# Editing a minibinder against an Rsd/AlgQ family anti-sigma factor

The target is an Rsd/AlgQ family anti-sigma factor from a Gammaproteobacteria bacterium.

Target sequence: MVRDSGRYNKFKKRYFMVPDISNDRRSTSNPHIDHMLDGRRELLSLYVKLAKIQPENMDSEDQDLMEEFCQALVDYIAAAHFCLYDRIESGRERRKAVAEFAQKIYPHIEESTRISLEFSERYNSGIEQKDHSNFVLHVSKLGEYLTTRIELEDRLIQCLLPSAPKIA

Starting binder sequence: MRRFFFSWRAFLAAVRNHPEPFPPDDLALLRALLDDDDDDEDPEARYQRAYQRLGPRIFRRNFRRGLRFLLRFYERAA

Computed backbone of the complex, before any changes:
């Protein structure tokens, strides 16, 4: 047994999540989309704090923030892919206009995903001295890509909702 | 029509056919997900179950590695 058995005892699975119901047509928001948007809100709050880190003066609270941000980033991308894009990719979305718009934004979604994974992989364990100047640039680039991704995702979400116009 | 590079089905296929990106200590858990997976179930429910079974740390590690592998795979296919 390579790992600590205490971690094994923590995984009592029955209390982690409440099962979702397929109630997709009775409310103005989709529960899957609501979940994704909650994760987005957390991610953006952490990004603002992350952008203030000075890599040459990083302390243990900054390291905790970095880990929390990278975790939220991965969780957001997973939620978007499994709750939004998987439905379209698997052919379960029958509206051609929605599928065509998803295909149009796909290159931007893919690139922002790649940038996010590279960021998380490089910085999850901290910022090495050789990366101090690069960190600032990578945070800025990530922010640009996340902003564009969010704009495109909001347009896709608008296409996924029932056709009724909503409050502007 | 361009294919999106990532779906739950694609992730499980990567685990099944290309285990190299995944930490060896995690492979037994990932293969158990394959055994319990129901392709007719809603993808969010499958994702939520996987997250619950693996726990957040193991899920994030393997999702990130699987997604990075699939990004490279689709680049070659595109």
């Amino acid at each position: 047994m390579v790992r600590d058995s205490g971690r094994y005892n923590k995984f009592k699975k029955r209390y982690f999540m409440v099962p979702d119901i397929s109630n997709d047509r009775r409310s103005t928001s989709n529960p899957h989309i609501d979940h994704m948007l909650d994760g987005r809100r957390e991610l953006l709050s952490l990004y603002v704090k992350l952008a203030k880190i000075q890599p040459e003066n990083m302390d243990s609270e900054d390291q905790d923030l970095m880990e929390e941000f990278c975790q939220a980033l991965v969780d957001y991308i997973a939620a978007a892919h499994f709750c939004l894009y998987d439905r379209i990719e698997s052919g379960r979305e029958r509206r051609k206009a929605v599928a065509e718009f998803a295909q149009k934004i796909y290159p931007h979604i893919e690139e922002s995903t790649r940038i996010s994974l590279e960021f998380s992989e490089r910085y999850n364990s901290g910022i090495e001295q050789k990366d101090h100047s690069n960190f600032v640039l990578h945070v800025s680039k990530l922010g640009e890509y996340l902003t564009t991704r969010i704009e495109l995702e909001d347009r896709l979400i608008q296409c996924l909702l029932p056709s009724a116009p909503k409050i502007a | 029509m361009r294919r999106f590079f990532f779906s739950w089905r694609a992730f499980l296929a990567a685990v099944r056919n290309h285990p190299e990106p995944f930490p060896p200590d995690d492979l037994a858990l990932l293969r158990a997900l394959l055994d319990d997976d129901d392709d007719d179930e809603d993808p969010e429910a499958r994702y939520q179950r996987a997250y619950q079974r693996l726990g957040p740390r193991i899920f994030r590690r393997n999702f990130r590695r699987g997604l990075r592998f699939l990004l490279r795979f689709y680049e070659r296919a595109a």

All structures and effects on binding described here are a model's predictions, presumably reasonable but not measured.

## Gln48 to Ile

In the starting design, the first incumbent, Gln48 of binder helix 3 rests against target Met17. With Ile in its place, predicted binding is unchanged. Ile48 touches target Tyr15 instead, apparently trading one peripheral contact for another of similar value. The incumbent stays.

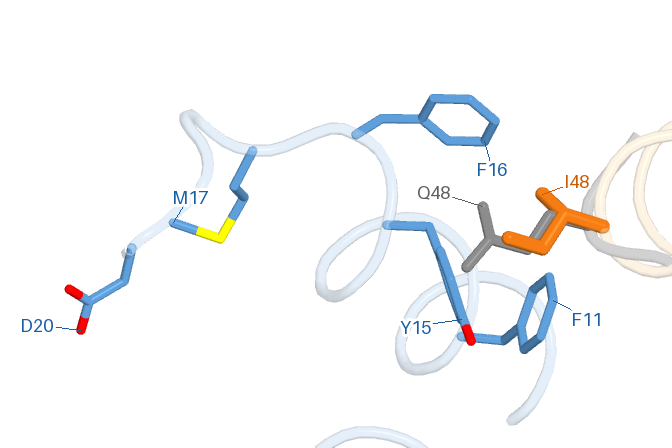
Gln48 to Ile near target Tyr15, Phe16 and Met17, with the old side chain gray, the new one orange and target residues blue. In every panel, a dashed line is a polar contact in that particular model; only those that persist from model to model count as bonds in the text.

## Arg57 to Gln and Leu67 to Asp

Both edits fall in binder helix 4, where Arg57 has no consistent target contact and Leu67 lies against target Thr113 and Leu117. The variant comes out far behind in the prediction and is dropped. It has no reliable placement on the target. Burying a carboxylate against a nonpolar patch is the likelier cause, although the edits are not tested separately.

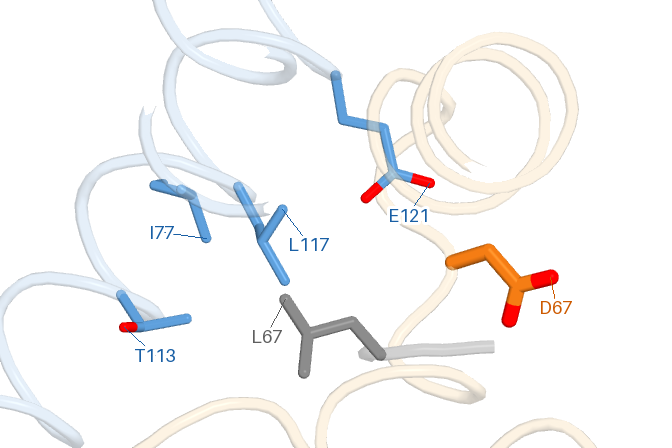
Leu67 to Asp, with the variant overlaid on the incumbent's pose, beside target Ile77, Thr113 and Leu117.

## Phe63 to Asn

Binder Phe63, also in helix 4, nestles among target Val74, Ile77, Ala78 and Phe82. The Asn variant is predicted to bind far worse, and the model cannot dock it with confidence. A short, polar amide probably leaves this hydrophobic surface uncovered while finding no hydrogen-bond partner. Phe63 is kept.

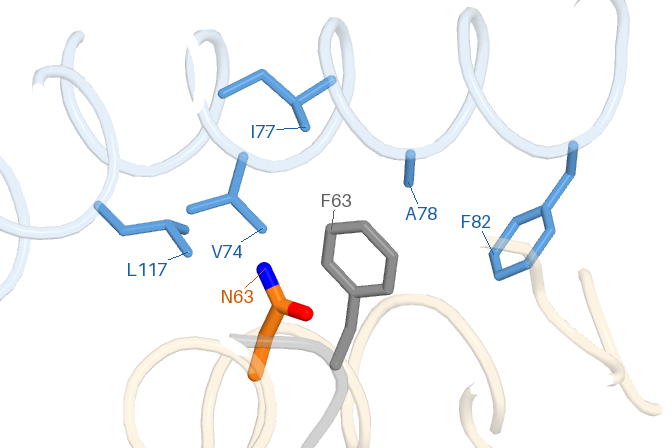
Phe63 to Asn, overlaid on the incumbent's pose, with target Val74, Ile77, Ala78 and Phe82.

## Glu44 to Ala

Glu44, in binder helix 3, contacts target His32 and Cys83. Replacing it with Ala greatly improves predicted binding, and the variant becomes the incumbent.

Ala44 keeps both contacts, and the gains appear elsewhere. Binder Tyr47 now hydrogen-bonds to target His35 and touches Ala78, while binder Arg64 reaches target Val74. Removing a long, charged side chain plausibly lets the helix settle more snugly.

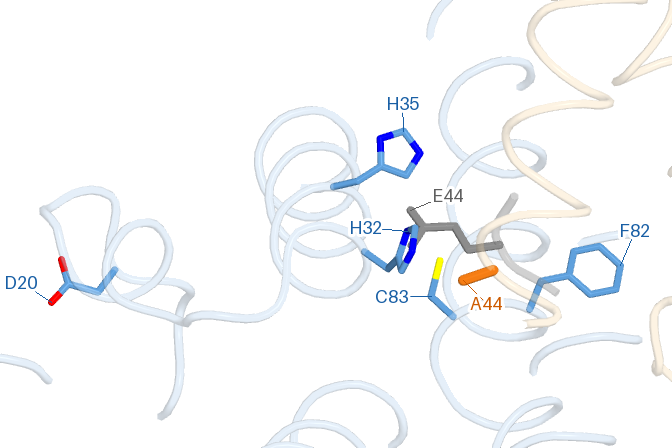
Glu44 to Ala, with target His32, His35, Phe82 and Cys83.

## Ala44 to Trp

Binder Ala44, which touches target His32 and Cys83, now becomes Trp. This variant is inferior by the score, so Ala remains.

The indole adds contacts with target His35, Ala79 and Phe82. However, binder Tyr47 loses its hydrogen bond to His35 and its contact with Cys83, and binder Met1 leaves target Gln103. Trp seems to compete for space that Tyr47 uses better.

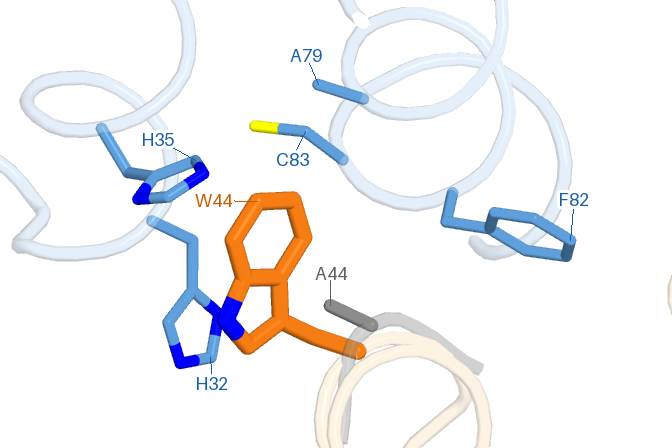
Ala44 to Trp among target His32, His35, Ala79, Phe82 and Cys83.

## Arg3 to Pro and Ala14 to Ile

Arg3, in the binder's N-terminal loop, forms a salt bridge with target Glu89, while Ala14 in helix 1 makes no lasting target contact. Together the edits come out ahead in the prediction, and both are carried forward.

Pro3 only grazes target Glu89 and Tyr106, Ile14 stays off the target, and a salt bridge between binder Asp42 and target Arg87 disappears. These contacts do not explain the gain. Pro might stiffen the loop or Ile might firm up the fold, but neither can be credited alone.

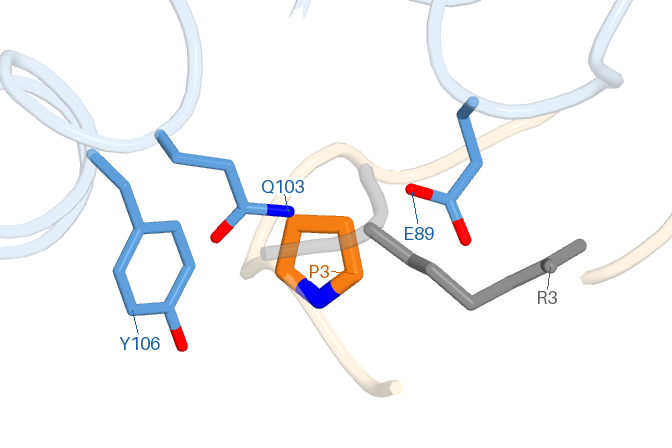
Arg3 to Pro near target Glu89, Gln103 and Tyr106, with the unedited binder overlaid on the variant's pose.

## Ala10 to Ile

Ala10 lies in binder helix 1, without a steady partner on the target. Changing it to Ile sharply reduces predicted binding, and the edit is discarded. Ile10 has no steady partner either, so the contacts offer no explanation. The larger, β-branched side chain may disturb the binder's own packing.

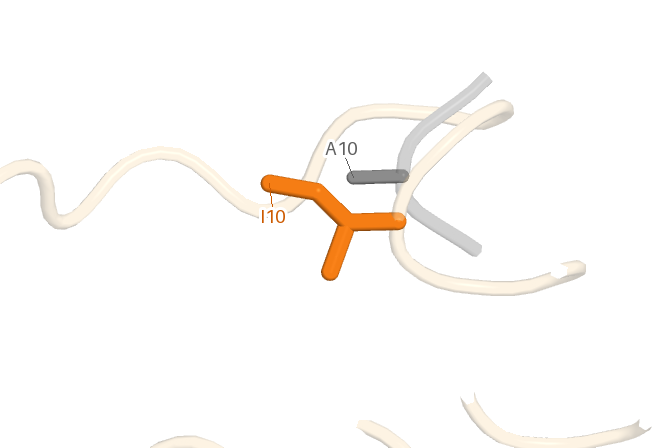
Ala10 to Ile, with no target residue near enough to be drawn.

## Leu29 to Val

Leu29, in binder helix 2, likewise has no persistent target contact. The Val variant is level with the incumbent by the score and is not adopted. Val29 also stays clear of the interface, and a new backbone hydrogen bond between binder Ala44 and target Phe82 brings no evident benefit.

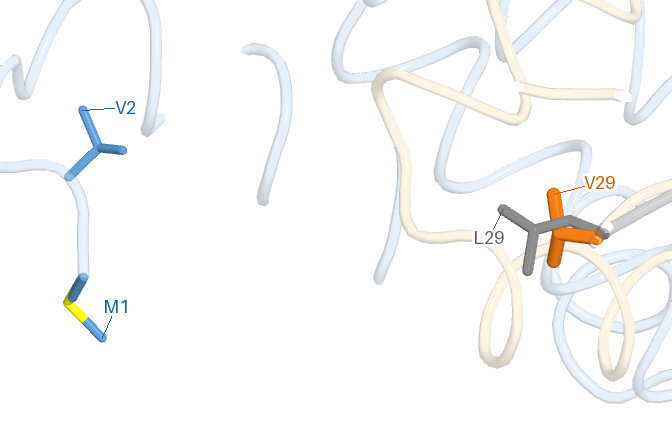
Leu29 to Val, with target Met1 and Val2.

## Asp42 to Glu and Arg60 to Phe

Binder Asp42, in the loop before helix 3, brushes target His32 and Arg92. Arg60, in helix 4, lies along target Gln71 and Val74 and forms a salt bridge with Asp75. The double variant is far inferior by the score and is set aside.

No dependable pose emerges. Phe cannot pair with Asp75, which makes the loss of Arg60 a natural suspect, but Glu42 may share the blame.

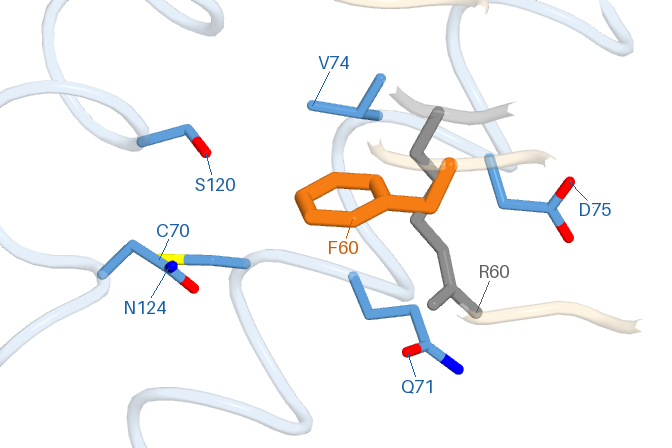
Arg60 to Phe beside target Gln71, Val74 and Asp75.

## Glu41 to Tyr and Ala44 to Val

Binder loop residue Glu41 makes slight contact with target Arg92, and Ala44 sits against target His32 and Cys83. With both edited, the binder is predicted to bind worse, so the incumbent stands.

Tyr41 hydrogen-bonds to target Asp86 and Val44 retains the contacts of Ala, but binder Phe6 loses touch with target Phe82. Crowding at position 44 would agree with the Glu and Trp results, though this pair does not isolate it.

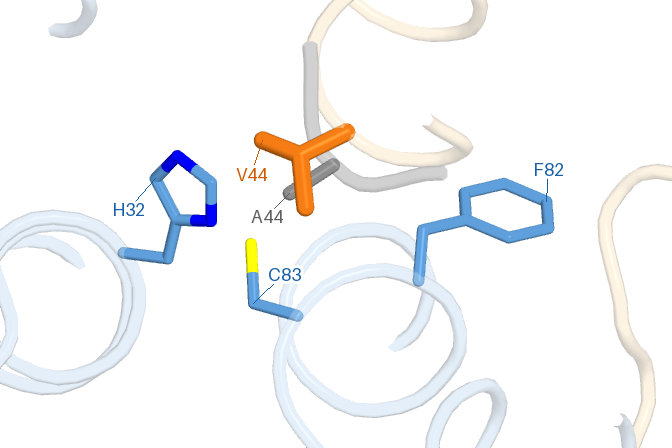
Ala44 to Val, with target His32, Phe82 and Cys83.

## Phe5 to Ala

In the incumbent, Phe5 of the binder's N-terminal loop contacts target Tyr85, Glu89, Ala102 and Ile109. Cutting it back to Ala leaves predicted binding unchanged, and Phe stays.

Ala5 touches target Tyr106 and hydrogen-bonds to Glu89 through its backbone. Binder Ala44 gains a backbone hydrogen bond to target Phe82, while binder Phe6 leaves target His81. Despite its many neighbors, the ring appears dispensable.

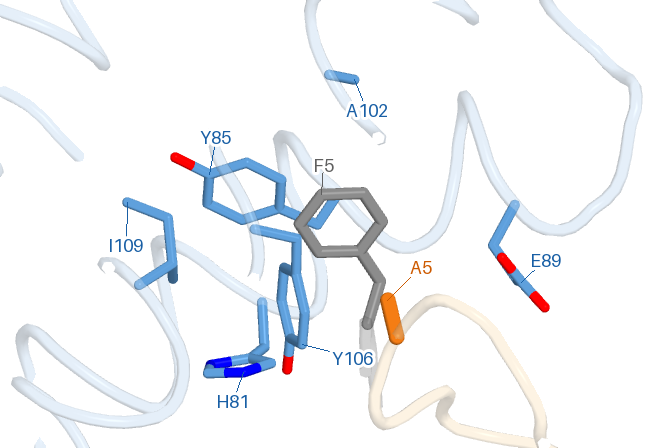
Phe5 to Ala among target Tyr85, Glu89, Ala102, Tyr106 and Ile109.

## Phe5 to Gln

The same binder ring, lying against target Tyr85, Glu89, Ala102 and Ile109, is next replaced by polar Gln. The variant comes out even in the prediction and is not kept. Gln5 touches only Glu89, while binder Phe4 picks up target His81. The loop may be adaptable enough for a neighbor to compensate.

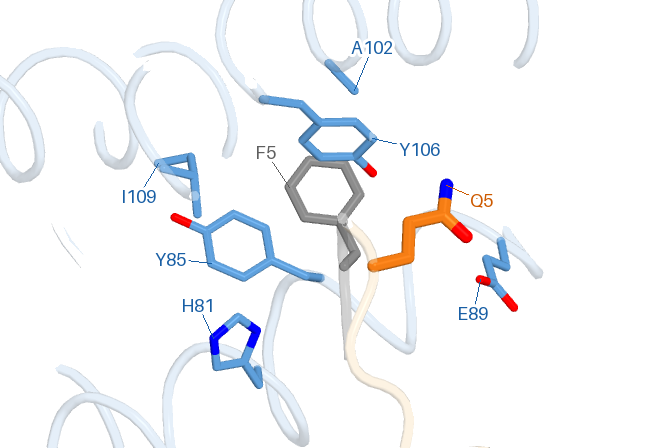
Phe5 to Gln, with target His81, Tyr85, Glu89 and Ile109.

## Trp8 to Arg

Trp8, in binder helix 1, leans on target Phe82 and makes a backbone hydrogen bond to Asp86. With Arg here, predicted binding is greatly reduced, and Trp is retained. The variant finds no convincing pose. Although Arg could in principle pair with Asp86, it probably cannot replace the broad aromatic surface against Phe82.

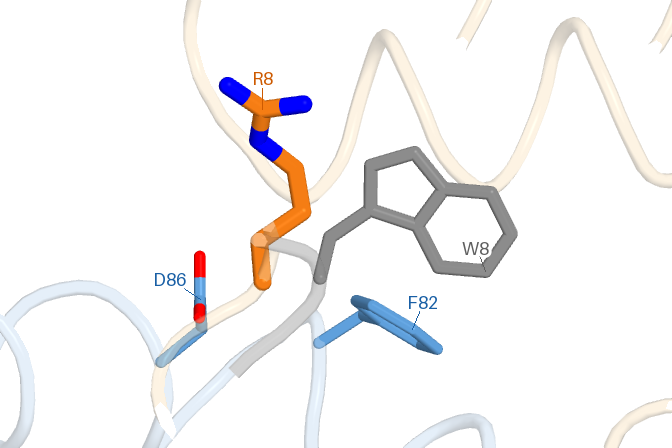
Trp8 to Arg beside target Phe82 and Asp86.

## Asp42 to Trp

Binder Asp42, with its glancing contacts to target His32 and Arg92, is changed to Trp. The variant comes out behind in the prediction and is dropped.

Trp42 lies against Arg92 and binder Gln48 gains a hydrogen bond to His32, so lost contacts do not account for the result. Asp may help cap the start of helix 3, a role that suits neither Trp nor the Glu tried earlier.

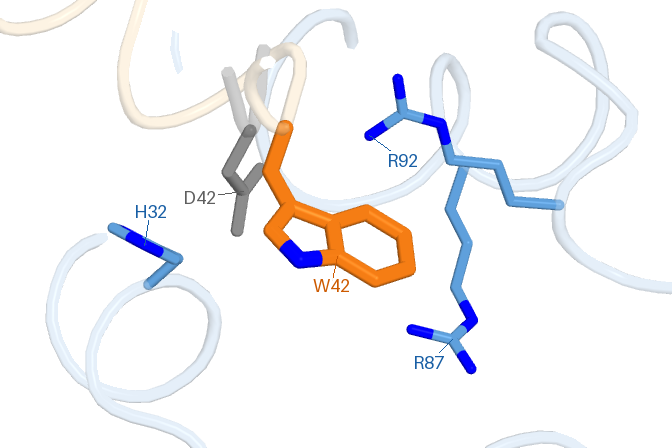
Asp42 to Trp near target His32, Arg87 and Arg92.

## Tyr47 to Leu

Tyr47, in binder helix 3, hydrogen-bonds to target His35 and covers Ala78, Ala79, Phe82 and Cys83. The Leu variant is predicted to bind much worse, and Tyr stays.

Leu47 reaches only Ala79 and Phe82 and has no hydroxyl for His35. Binder Trp8 and Pro43 also lose their contacts with target Asp86, and binder Ala44 loses Cys83. The tyrosine seems to seat this whole part of the interface.

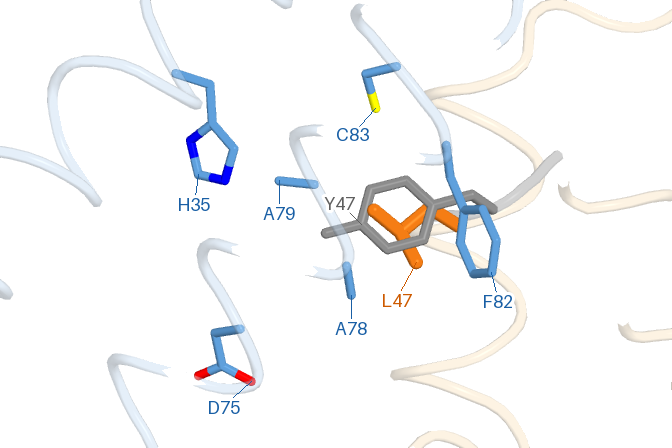
Tyr47 to Leu among target His35, Ala78, Ala79, Phe82 and Cys83.

## Ser7 to Thr

Ser7, just before binder helix 1, skims target Phe82, Asp86 and Glu89. The Thr variant is superior by the score and becomes the incumbent. Thr7 sits more firmly against Asp86 and Glu89. Its extra methyl group probably fills a small gap while the hydroxyl keeps it compatible with acidic neighbors.

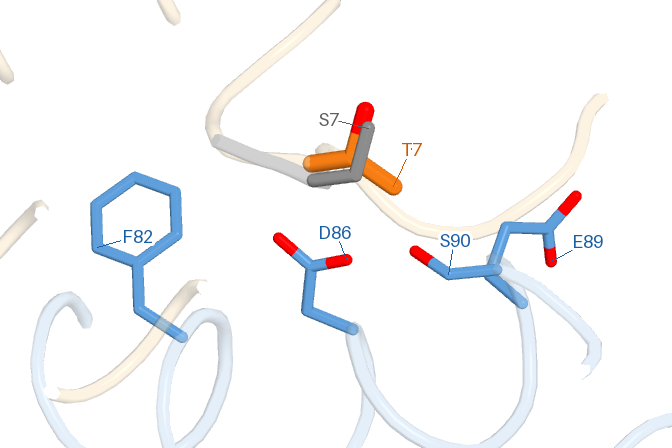
Ser7 to Thr, with target Phe82, Asp86 and Glu89.

## Phe5 to Val

Binder Phe5 now touches target Tyr85, Ala102, Tyr106 and Ile109, with a backbone hydrogen bond to Glu89. Val in its place is predicted to bind about equally well, so the incumbent remains.

Val5 contacts Glu89 and Tyr106. Binder Phe4 shifts from target Glu89 to His81, Glu110 and Thr113, while binder Thr7 loses target Glu89 and binder Leu71 loses target Glu110. Again the loop seems to rearrange at little net cost.

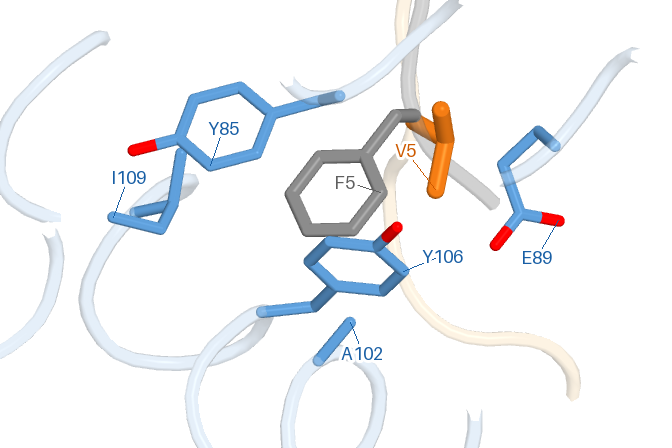
Phe5 to Val, with target Tyr85, Glu89, Ala102, Tyr106 and Ile109.

## The resulting design

The best design carries Arg3 to Pro, Ser7 to Thr, Ala14 to Ile and Glu44 to Ala. It is predicted to bind far better than the starting design, with a confidently modelled interface.

Final binder sequence: MRPFFFTWRAFLAIVRNHPEPFPPDDLALLRALLDDDDDDEDPAARYQRAYQRLGPRIFRRNFRRGLRFLLRFYERAA

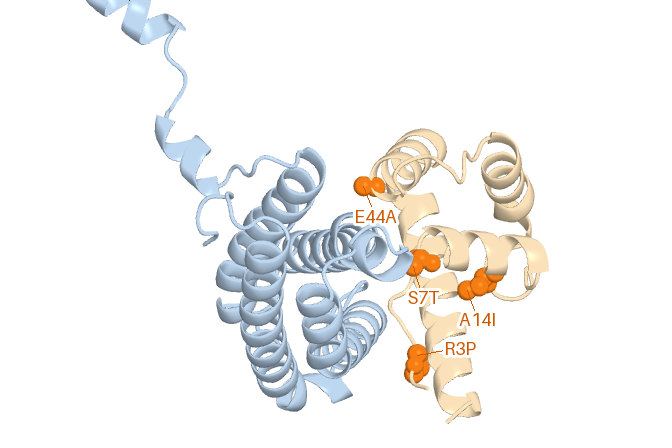
The final complex, with the target pale blue, the binder pale orange and side chains that differ from the start as orange spheres.

## What this target wants from a binder

The predictions favor aromatic side chains around target Phe82 and the nonpolar helical face beside it. Binder Trp8 meets Phe82, Phe63 covers Val74, Ile77 and Ala78, and Tyr47 combines packing with a hydrogen bond to target His35. The single replacement tried at each carries a large predicted cost.

Close to this core, the model favors modest size. Ala does best of the residues tried at binder position 44, against target His32 and Cys83, and Thr outperforms Ser at position 7, beside target Asp86 and Glu89.

Binder Leu67 against target Thr113 and Leu117, and binder Arg60 paired with target Asp75, look worth keeping, though each is tested only alongside another edit. Salt bridges from binder Arg68 to target Glu121 and binder Glu75 to target Arg114 persist but are untested. Binder position 5 tolerates varied side chains, and positions 29 and 48 accept the edits tried.

The predictions argue against polar or charged replacements for the core aromatics, bulk at binder positions 42 and 44, and Ile at position 10, even though it lies off the interface. Extra contacts alone are a poor guide: what the model appears to favor is a side chain that fits without displacing its neighbors.